The target is a DUF7344 domain-containing protein from Halostagnicola. Its binding site combines a helical surface with an adjoining loop and the tail of the chain, and the starting binder is a helical minibinder of 84 residues.

Target sequence: MSNDAVDPKVIDAVFDVLCKRDRRYALYFLLEHDRVSIQDLGNVVTGWVKADSSEIGHKDDRDTMVTAFRHRHVPLLIESSLVDYDEATESLSLSPCSDDARSLIERACAEETGA

Starting binder sequence: MTKEELKKILEKLLKKVEETPPDETLKISEEEFKEIFGNLMPSIARLPPKYFGKLVQYPFFEEKSPEEKEKAKEAIKEVLKELN

Modelled complex:
Amino acid sequence: MSNDAVDPKVIDAVFDVLCKRDRRYALYFLLEHDRVSIQDLGNVVTGWVKADSSEIGHKDDRDTMVTAFRHRHVPLLIESSLVDYDEATESLSLSPCSDDARSLIERACAEETGA
Amino acid sequence: MTKEELKKILEKLLKKVEETPPDETLKISEEEFKEIFGNLMPSIARLPPKYFGKLVQYPFFEEKSPEEKEKAKEAIKEVLKELN
Repeated sequence: MSNDAVDPKVIDAVFDVLCKRDRRYALYFLLEHDRVSIQDLGNVVTGWVKADSSEIGHKDDRDTMVTAFRHRHVPLLIESSLVDYDEATESLSLSPCSDDARSLIERACAEETGA
Repeated sequence: MTKEELKKILEKLLKKVEETPPDETLKISEEEFKEIFGNLMPSIARLPPKYFGKLVQYPFFEEKSPEEKEKAKEAIKEVLKELN
């Protein structure tokens, strides 16, 4: 058994998550912020997408994004084991148990944001 | 975007927030938004994550409730302090 290579299924799952900009931005925010509600995550990602497009953010944009996170993105993030979800507060943090996945997210963040 | 450009944007935004009475909703028109940010909004999306996370959550929306204004003010002040 080798620890030198990442499991192909882990790689596939990470790239499936990272292929959508909204999910990438959520993960980048979670790198710097512990325990973030779905509402706050939706606000942040909406603001990020709008800033990238040189547009002001509207309430309907935030509502649409929060709905997409609650019903599509968050379930996928949980299923991929990338986040810890607290149902009582509807909040997320990055899972501490996947160093390889975190490294890929950090690399993507550095490349996409120029940080 | 330079630190000076970011600082000027944040100072304009902070002034706008502080000029609005604390119990009133702040509304920023599309024209005011462009006046504050000019063509630098895409550069904000490329800021380091520590600044971006603080700034994007509240300051960049057209309408800010009294609670959102207070959070925006705090976030802007934190970033301005770090830019010095």

On the target, V44, G47, W48 and A51 form a largely nonpolar strip between the acidic D40 and D52. The loop runs from S54 to H58, with R62 nearby, and the tail ends at A115. Every structure and every verdict on binding here comes from computation, not measurement. Each variant is made from the best design so far, the incumbent, and compared with it.

In the E30P and R46P variant, predicted binding is weaker than in the starting design. Binder E30 only grazes target I56, but R46 forms a salt bridge with target D52. Proline cannot supply that charge and may distort both helices, although the variant has no reliable placement to confirm this.

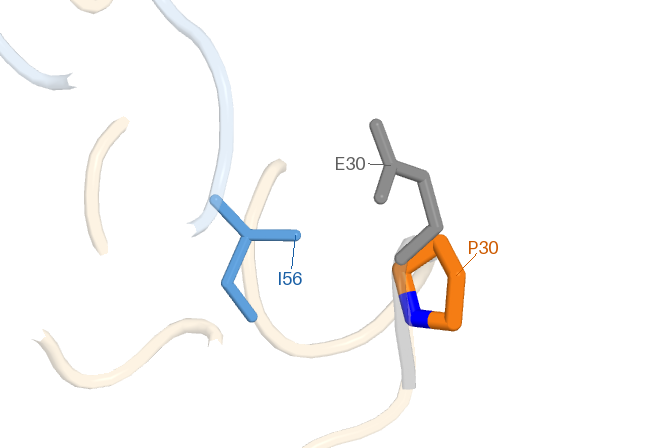
E30P is overlaid on the earlier design's pose near target I56, with the old side chain gray, the new one orange and the target blue. In every panel, a dashed line is a polar contact in that particular model; the text counts only contacts that most of the models share.

Binding after F52M and V56A is predicted to improve, and this variant becomes the incumbent. Binder M52 lies against target W48, as the phenylalanine did. A56 keeps the valine's contacts with target V44 and G47, while binder P49 now reaches W48. Smaller or more flexible side chains may let the helix settle closer, but neither substitution is tested alone.

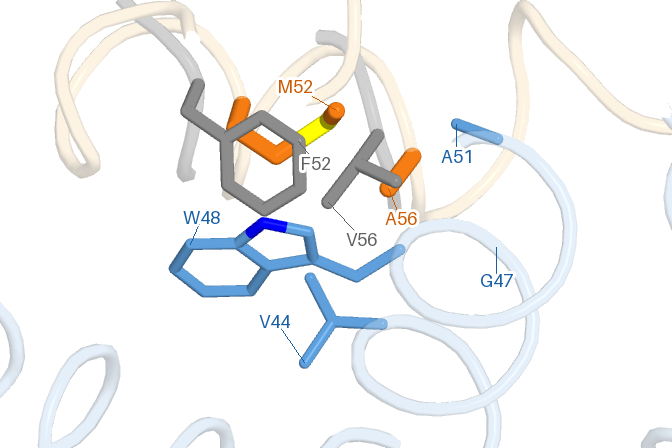
V56A and F52M are shown with target V44, G47, W48 and A51.

Checked in silico, F33R with Q57K looks like a large downgrade. In the incumbent, binder F33 rests on target I56 and Q57 hydrogen-bonds to target D40. The variant cannot be placed with confidence, so its contacts offer no explanation, and the pair is dropped.

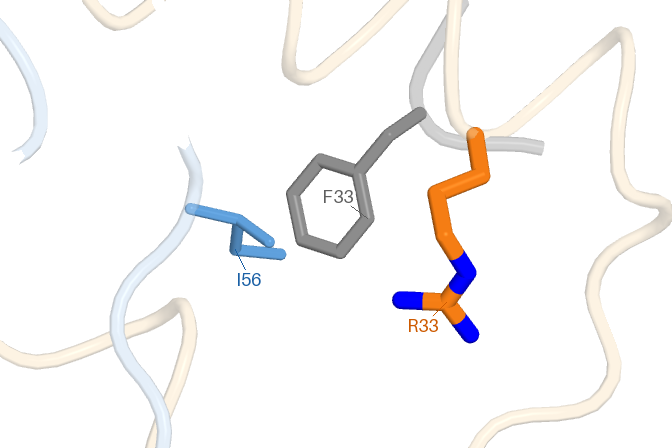
F33R is overlaid on the earlier design's pose beside target I56.

In the Q57K and P59F variant, modelled binding is far stronger, and both substitutions are carried forward. Binder K57 replaces the hydrogen bond to target D40 with a salt bridge, lies against V44 and makes a backbone hydrogen bond to R62. F59, like the proline, has no lasting contact. Elsewhere, binder R46 and P48 engage target G114. Charge pairing is a plausible contributor, though removing a proline may also reshape the binder's loop.

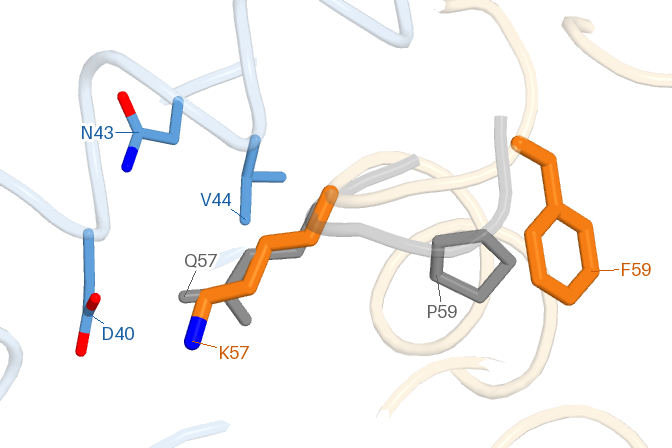
Q57K and P59F are shown with target D40, N43 and V44.

Predicted binding after F33R and E62F is greatly reduced. Binder R33 still touches target I56. F62 keeps the backbone hydrogen bond with target G57 but loses the glutamate's hydrogen bond to H58. That loss may contribute, along with the separation of binder E30 from target I56 and of binder P48 from target G114.

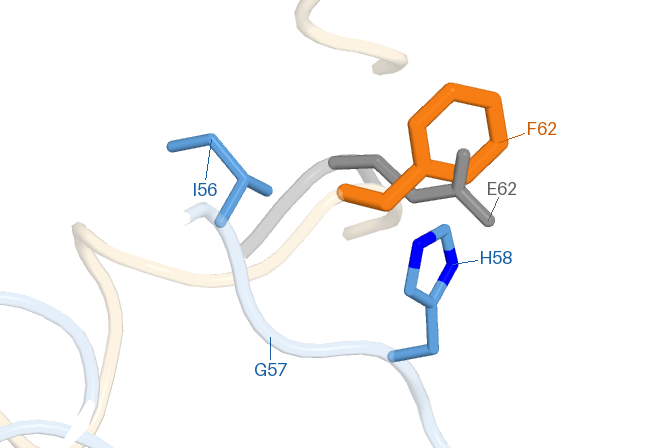
E62F is shown with target I56, G57 and H58.

By computation, K50M with E68R is a large step down. Binder K50 only brushes target E32, whereas E68 forms a salt bridge with target R62. An arginine there would put like charges together, a likely penalty, but no dependable bound structure emerges to show it.

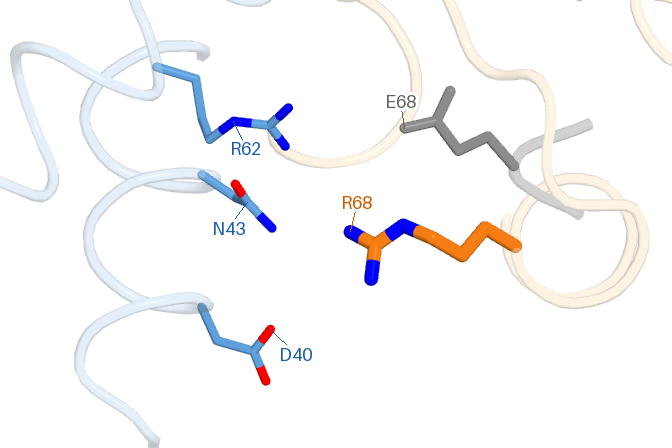
E68R is shown with target D40, N43 and R62.

The Y51I and K64L variant is expected to bind more strongly and becomes the incumbent. Neither binder position holds a steady contact before or after, and no new contact appears elsewhere. The interface does not explain the gain, which may arise within the binder's own fold.

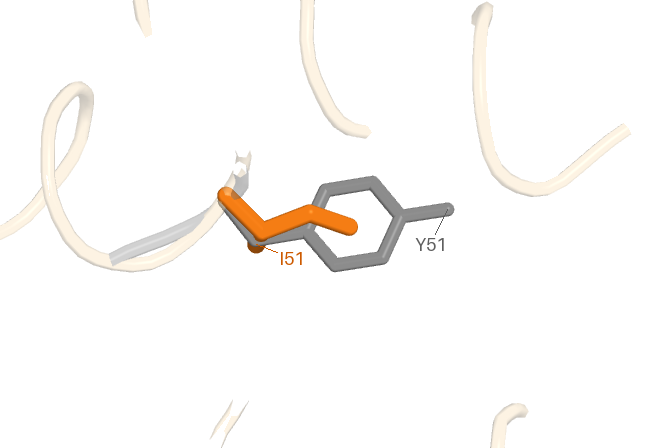
Y51I is shown with no target residue close enough to be drawn.

Binding after M41T and E62F is predicted to fall. Binder T41 hydrogen-bonds to target S54 and the backbone of A51, residues against which the methionine simply rests. F62 again lacks the hydrogen bond to target H58. The new polar contacts apparently fail to repay what the pair gives up.

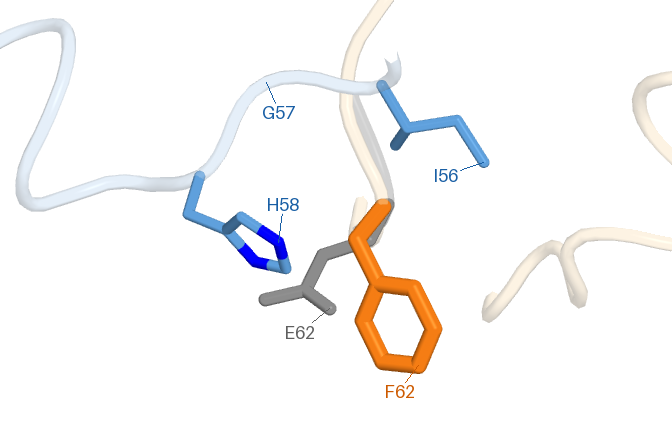
E62F is shown beside target loop residues I56, G57 and H58.

In silico, F33R with L40N looks about even, and the incumbent stays. Binder R33 preserves the contact with target I56, presumably through the nonpolar stem of its side chain, while binder position 40 has no lasting contact either way. Arginine is thus tolerated at 33 in this setting, which cautions against blaming it alone for the earlier losses.

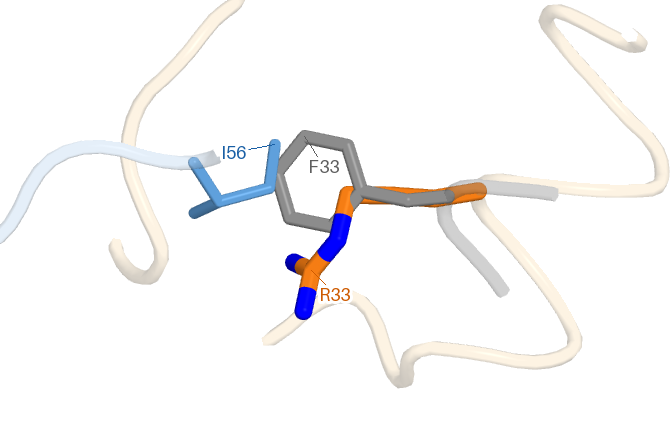
F33R is shown with target I56.

In the P42A and A56L variant, computed binding is far weaker. Binder A42 gains a backbone hydrogen bond with target A51, but L56 loses the alanine's contact with target G47. Binder P49 also leaves target Y28 and W48. A glycine lets a partner helix approach closely, and the larger leucine may wedge the two surfaces apart.

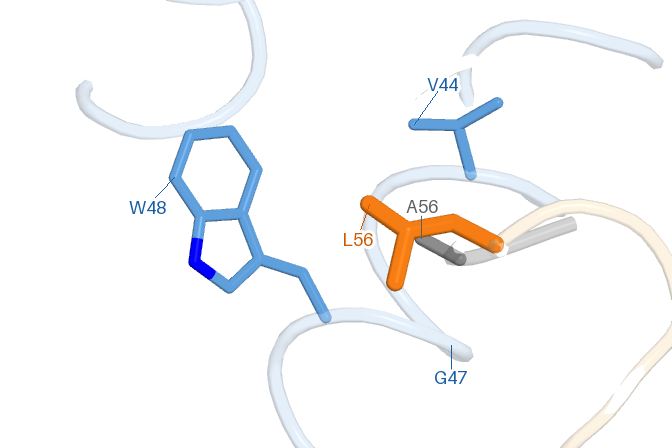
A56L is shown with target V44, G47 and W48.

Modelled binding after A45N and E62R drops sharply. Binder N45 hydrogen-bonds to target D52 but gives up the alanine's contact with A51 and backbone hydrogen bond to W48. Neighbouring binder R46 loses its salt bridge to D52, perhaps displaced by the asparagine. The new arginine at binder position 62 also forfeits the hydrogen bond to target H58.

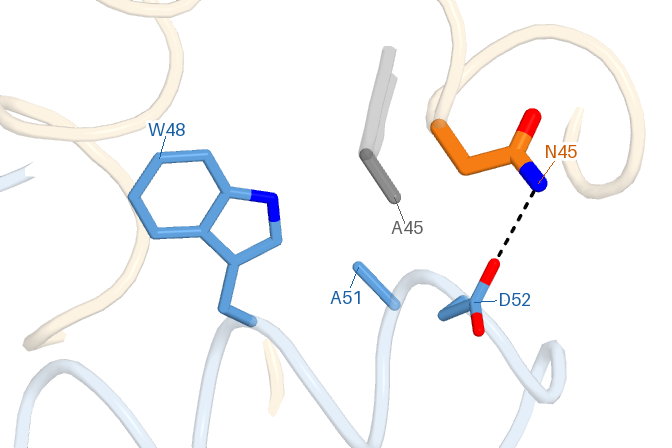
A45N is shown with target W48, A51 and D52.

Evaluated by computation, P42A with F61T looks like a major downgrade. Binder P42 is only at the margin of contact, while F61 nests among target T46, G47, G57 and R62. Threonine is probably too short to fill that space, although the variant's position on the target is too uncertain to tell.

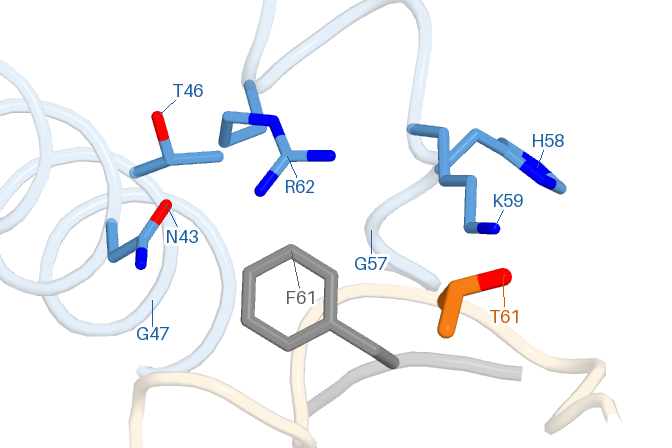
F61T is shown with target residues including T46, G47, G57 and R62.

In the M41H and P42L variant, the predicted bond with the target is weaker. Binder H41 hydrogen-bonds to target S54 but loses the methionine's contact with A51, and L42 remains peripheral. The salt bridge from binder R46 to target D52 also disappears, which may outweigh new contacts with target E55 and I56.

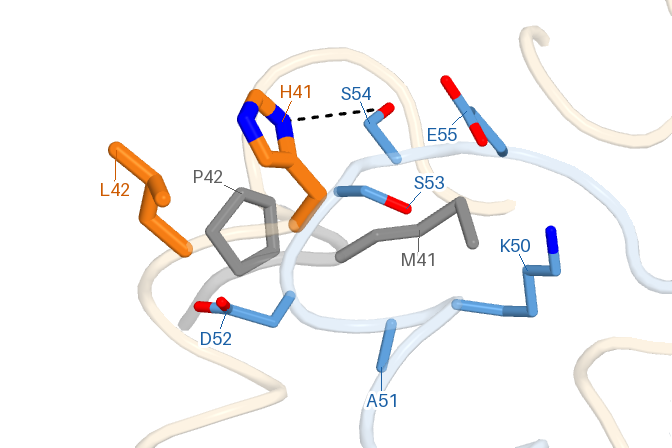
M41H and P42L are shown with the target stretch from K50 to E55.

Binding after F61V and E68R is expected to be much reduced. Binder V61 still reaches target T46 and R62, but no longer G47 or G57. R68 loses the salt bridge with target R62 and merely skims N43. Lost ring packing and reversed charge could both contribute.

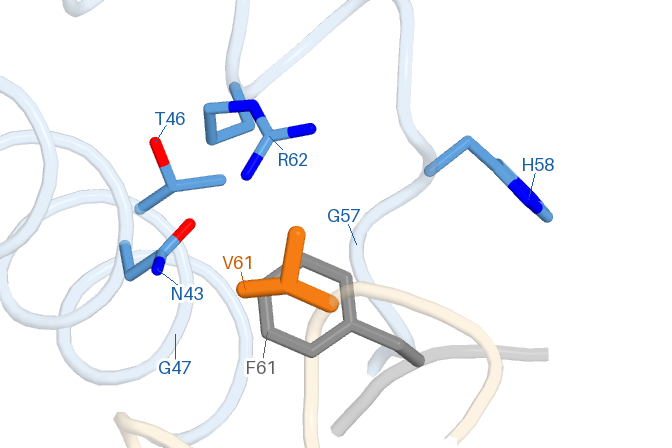
F61V is shown with target residues including T46, G47, G57 and R62.

Checked in silico, F61Y with E68A looks like a downgrade. Binder Y61 keeps the phenylalanine's contacts and adds hydrogen bonds to the backbone of target N43 and G47, while A68 cannot reach target R62. The missing salt bridge may be responsible, but a cost of burying the tyrosine hydroxyl cannot be excluded.

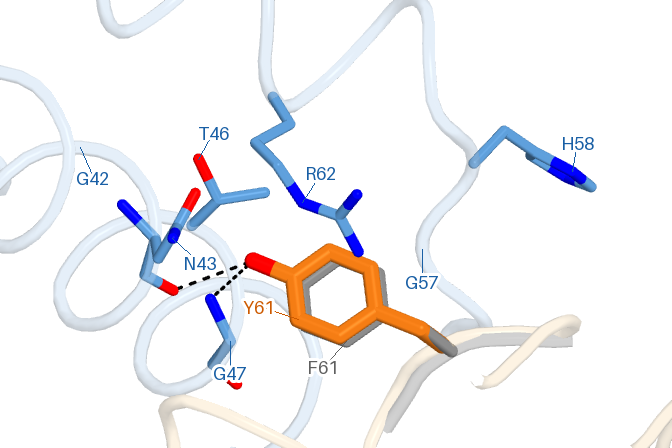
F61Y is shown with target residues including N43, T46, G47, G57 and R62.

The K57L and E62A variant binds more weakly than the incumbent in the model. Binder L57 touches target D40 and V44, without the lysine's salt bridge or its backbone hydrogen bond to R62. Binder A62 retains the backbone bond with target G57 but leaves H58. Nonpolar side chains seem a poor exchange for these polar pairings.

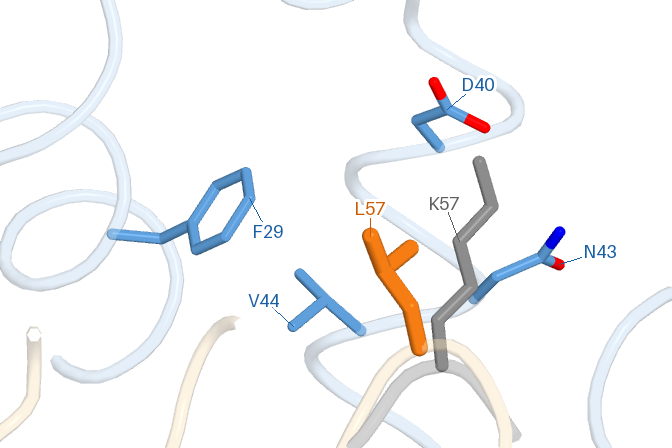
K57L is shown with target F29, D40, N43 and V44.

Computed binding after R46Q and A56R falls steeply. Binder Q46 loses both the salt bridge with target D52 and the backbone bond with G114. R56 touches target W48 but not V44 or G47, and binder M52 comes away from W48. As with leucine, bulk at position 56 may prevent a close approach.

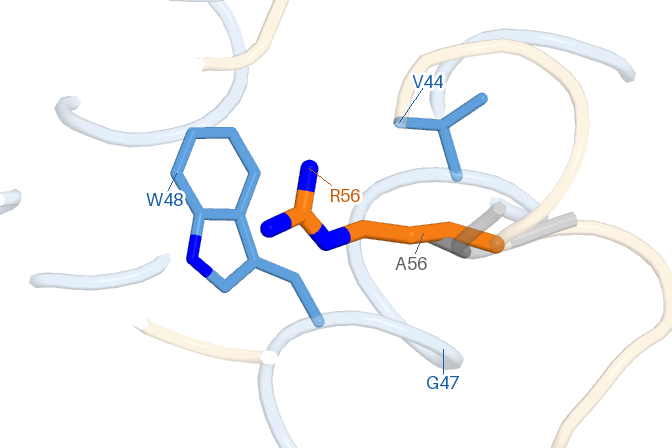
A56R is shown with target V44, G47 and W48.

By prediction, F33L with A45K is a large step down. Binder L33 no longer holds target I56. K45 touches target D52 without forming a salt bridge and loses the alanine's links to W48 and A51, while binder R46 loses its bonds to target D52 and G114. A complementary charge appears to be little help where there is no room for it.

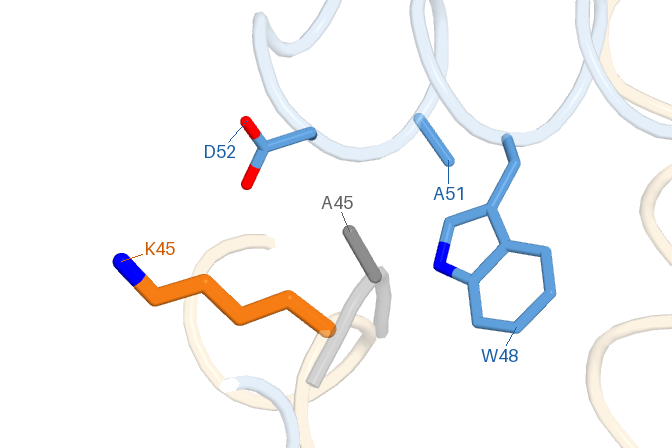
A45K is shown with target W48, A51 and D52.

The best design overall carries Y51I, F52M, V56A, Q57K, P59F and K64L. It is predicted to bind far better than the starting design, and its interface is modelled with confidence.

Final binder sequence: MTKEELKKILEKLLKKVEETPPDETLKISEEEFKEIFGNLMPSIARLPPKIMGKLAKYFFFEELSPEEKEKAKEAIKEVLKELN

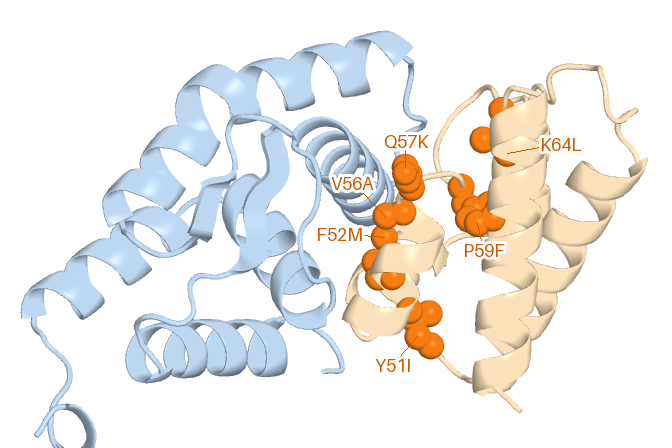
The final complex is shown with the target pale blue, the binder pale orange and the side chains that differ from the start as orange spheres.

Against this target, the predictions favor small side chains where the binder crosses the nonpolar strip: alanine at 45 against target A51 and D52, and alanine at 56 against target V44, G47 and W48. Around them, binder P49 and M52 cover target W48, M41 lies on target A51 and S54, and the ring of F61 spans target T46, G47, G57 and R62.

They also favor matched charges around that core, with binder R46 facing target D52, K57 facing target D40 and E68 facing target R62. The target's loop is held by backbone hydrogen bonds from binder F60 and E62 to G57, and by the glutamate's bond to H58. Binder position 33, against target I56, can accept arginine in at least one setting.

Because the substitutions come in pairs, each single-position preference is an inference. Taken together, the predictions argue against bulk at binder positions 45 and 56, a smaller residue at 61, prolines at helical positions 30 and 46, and loss or reversal of the paired charges, even when the variant gains a hydrogen bond elsewhere.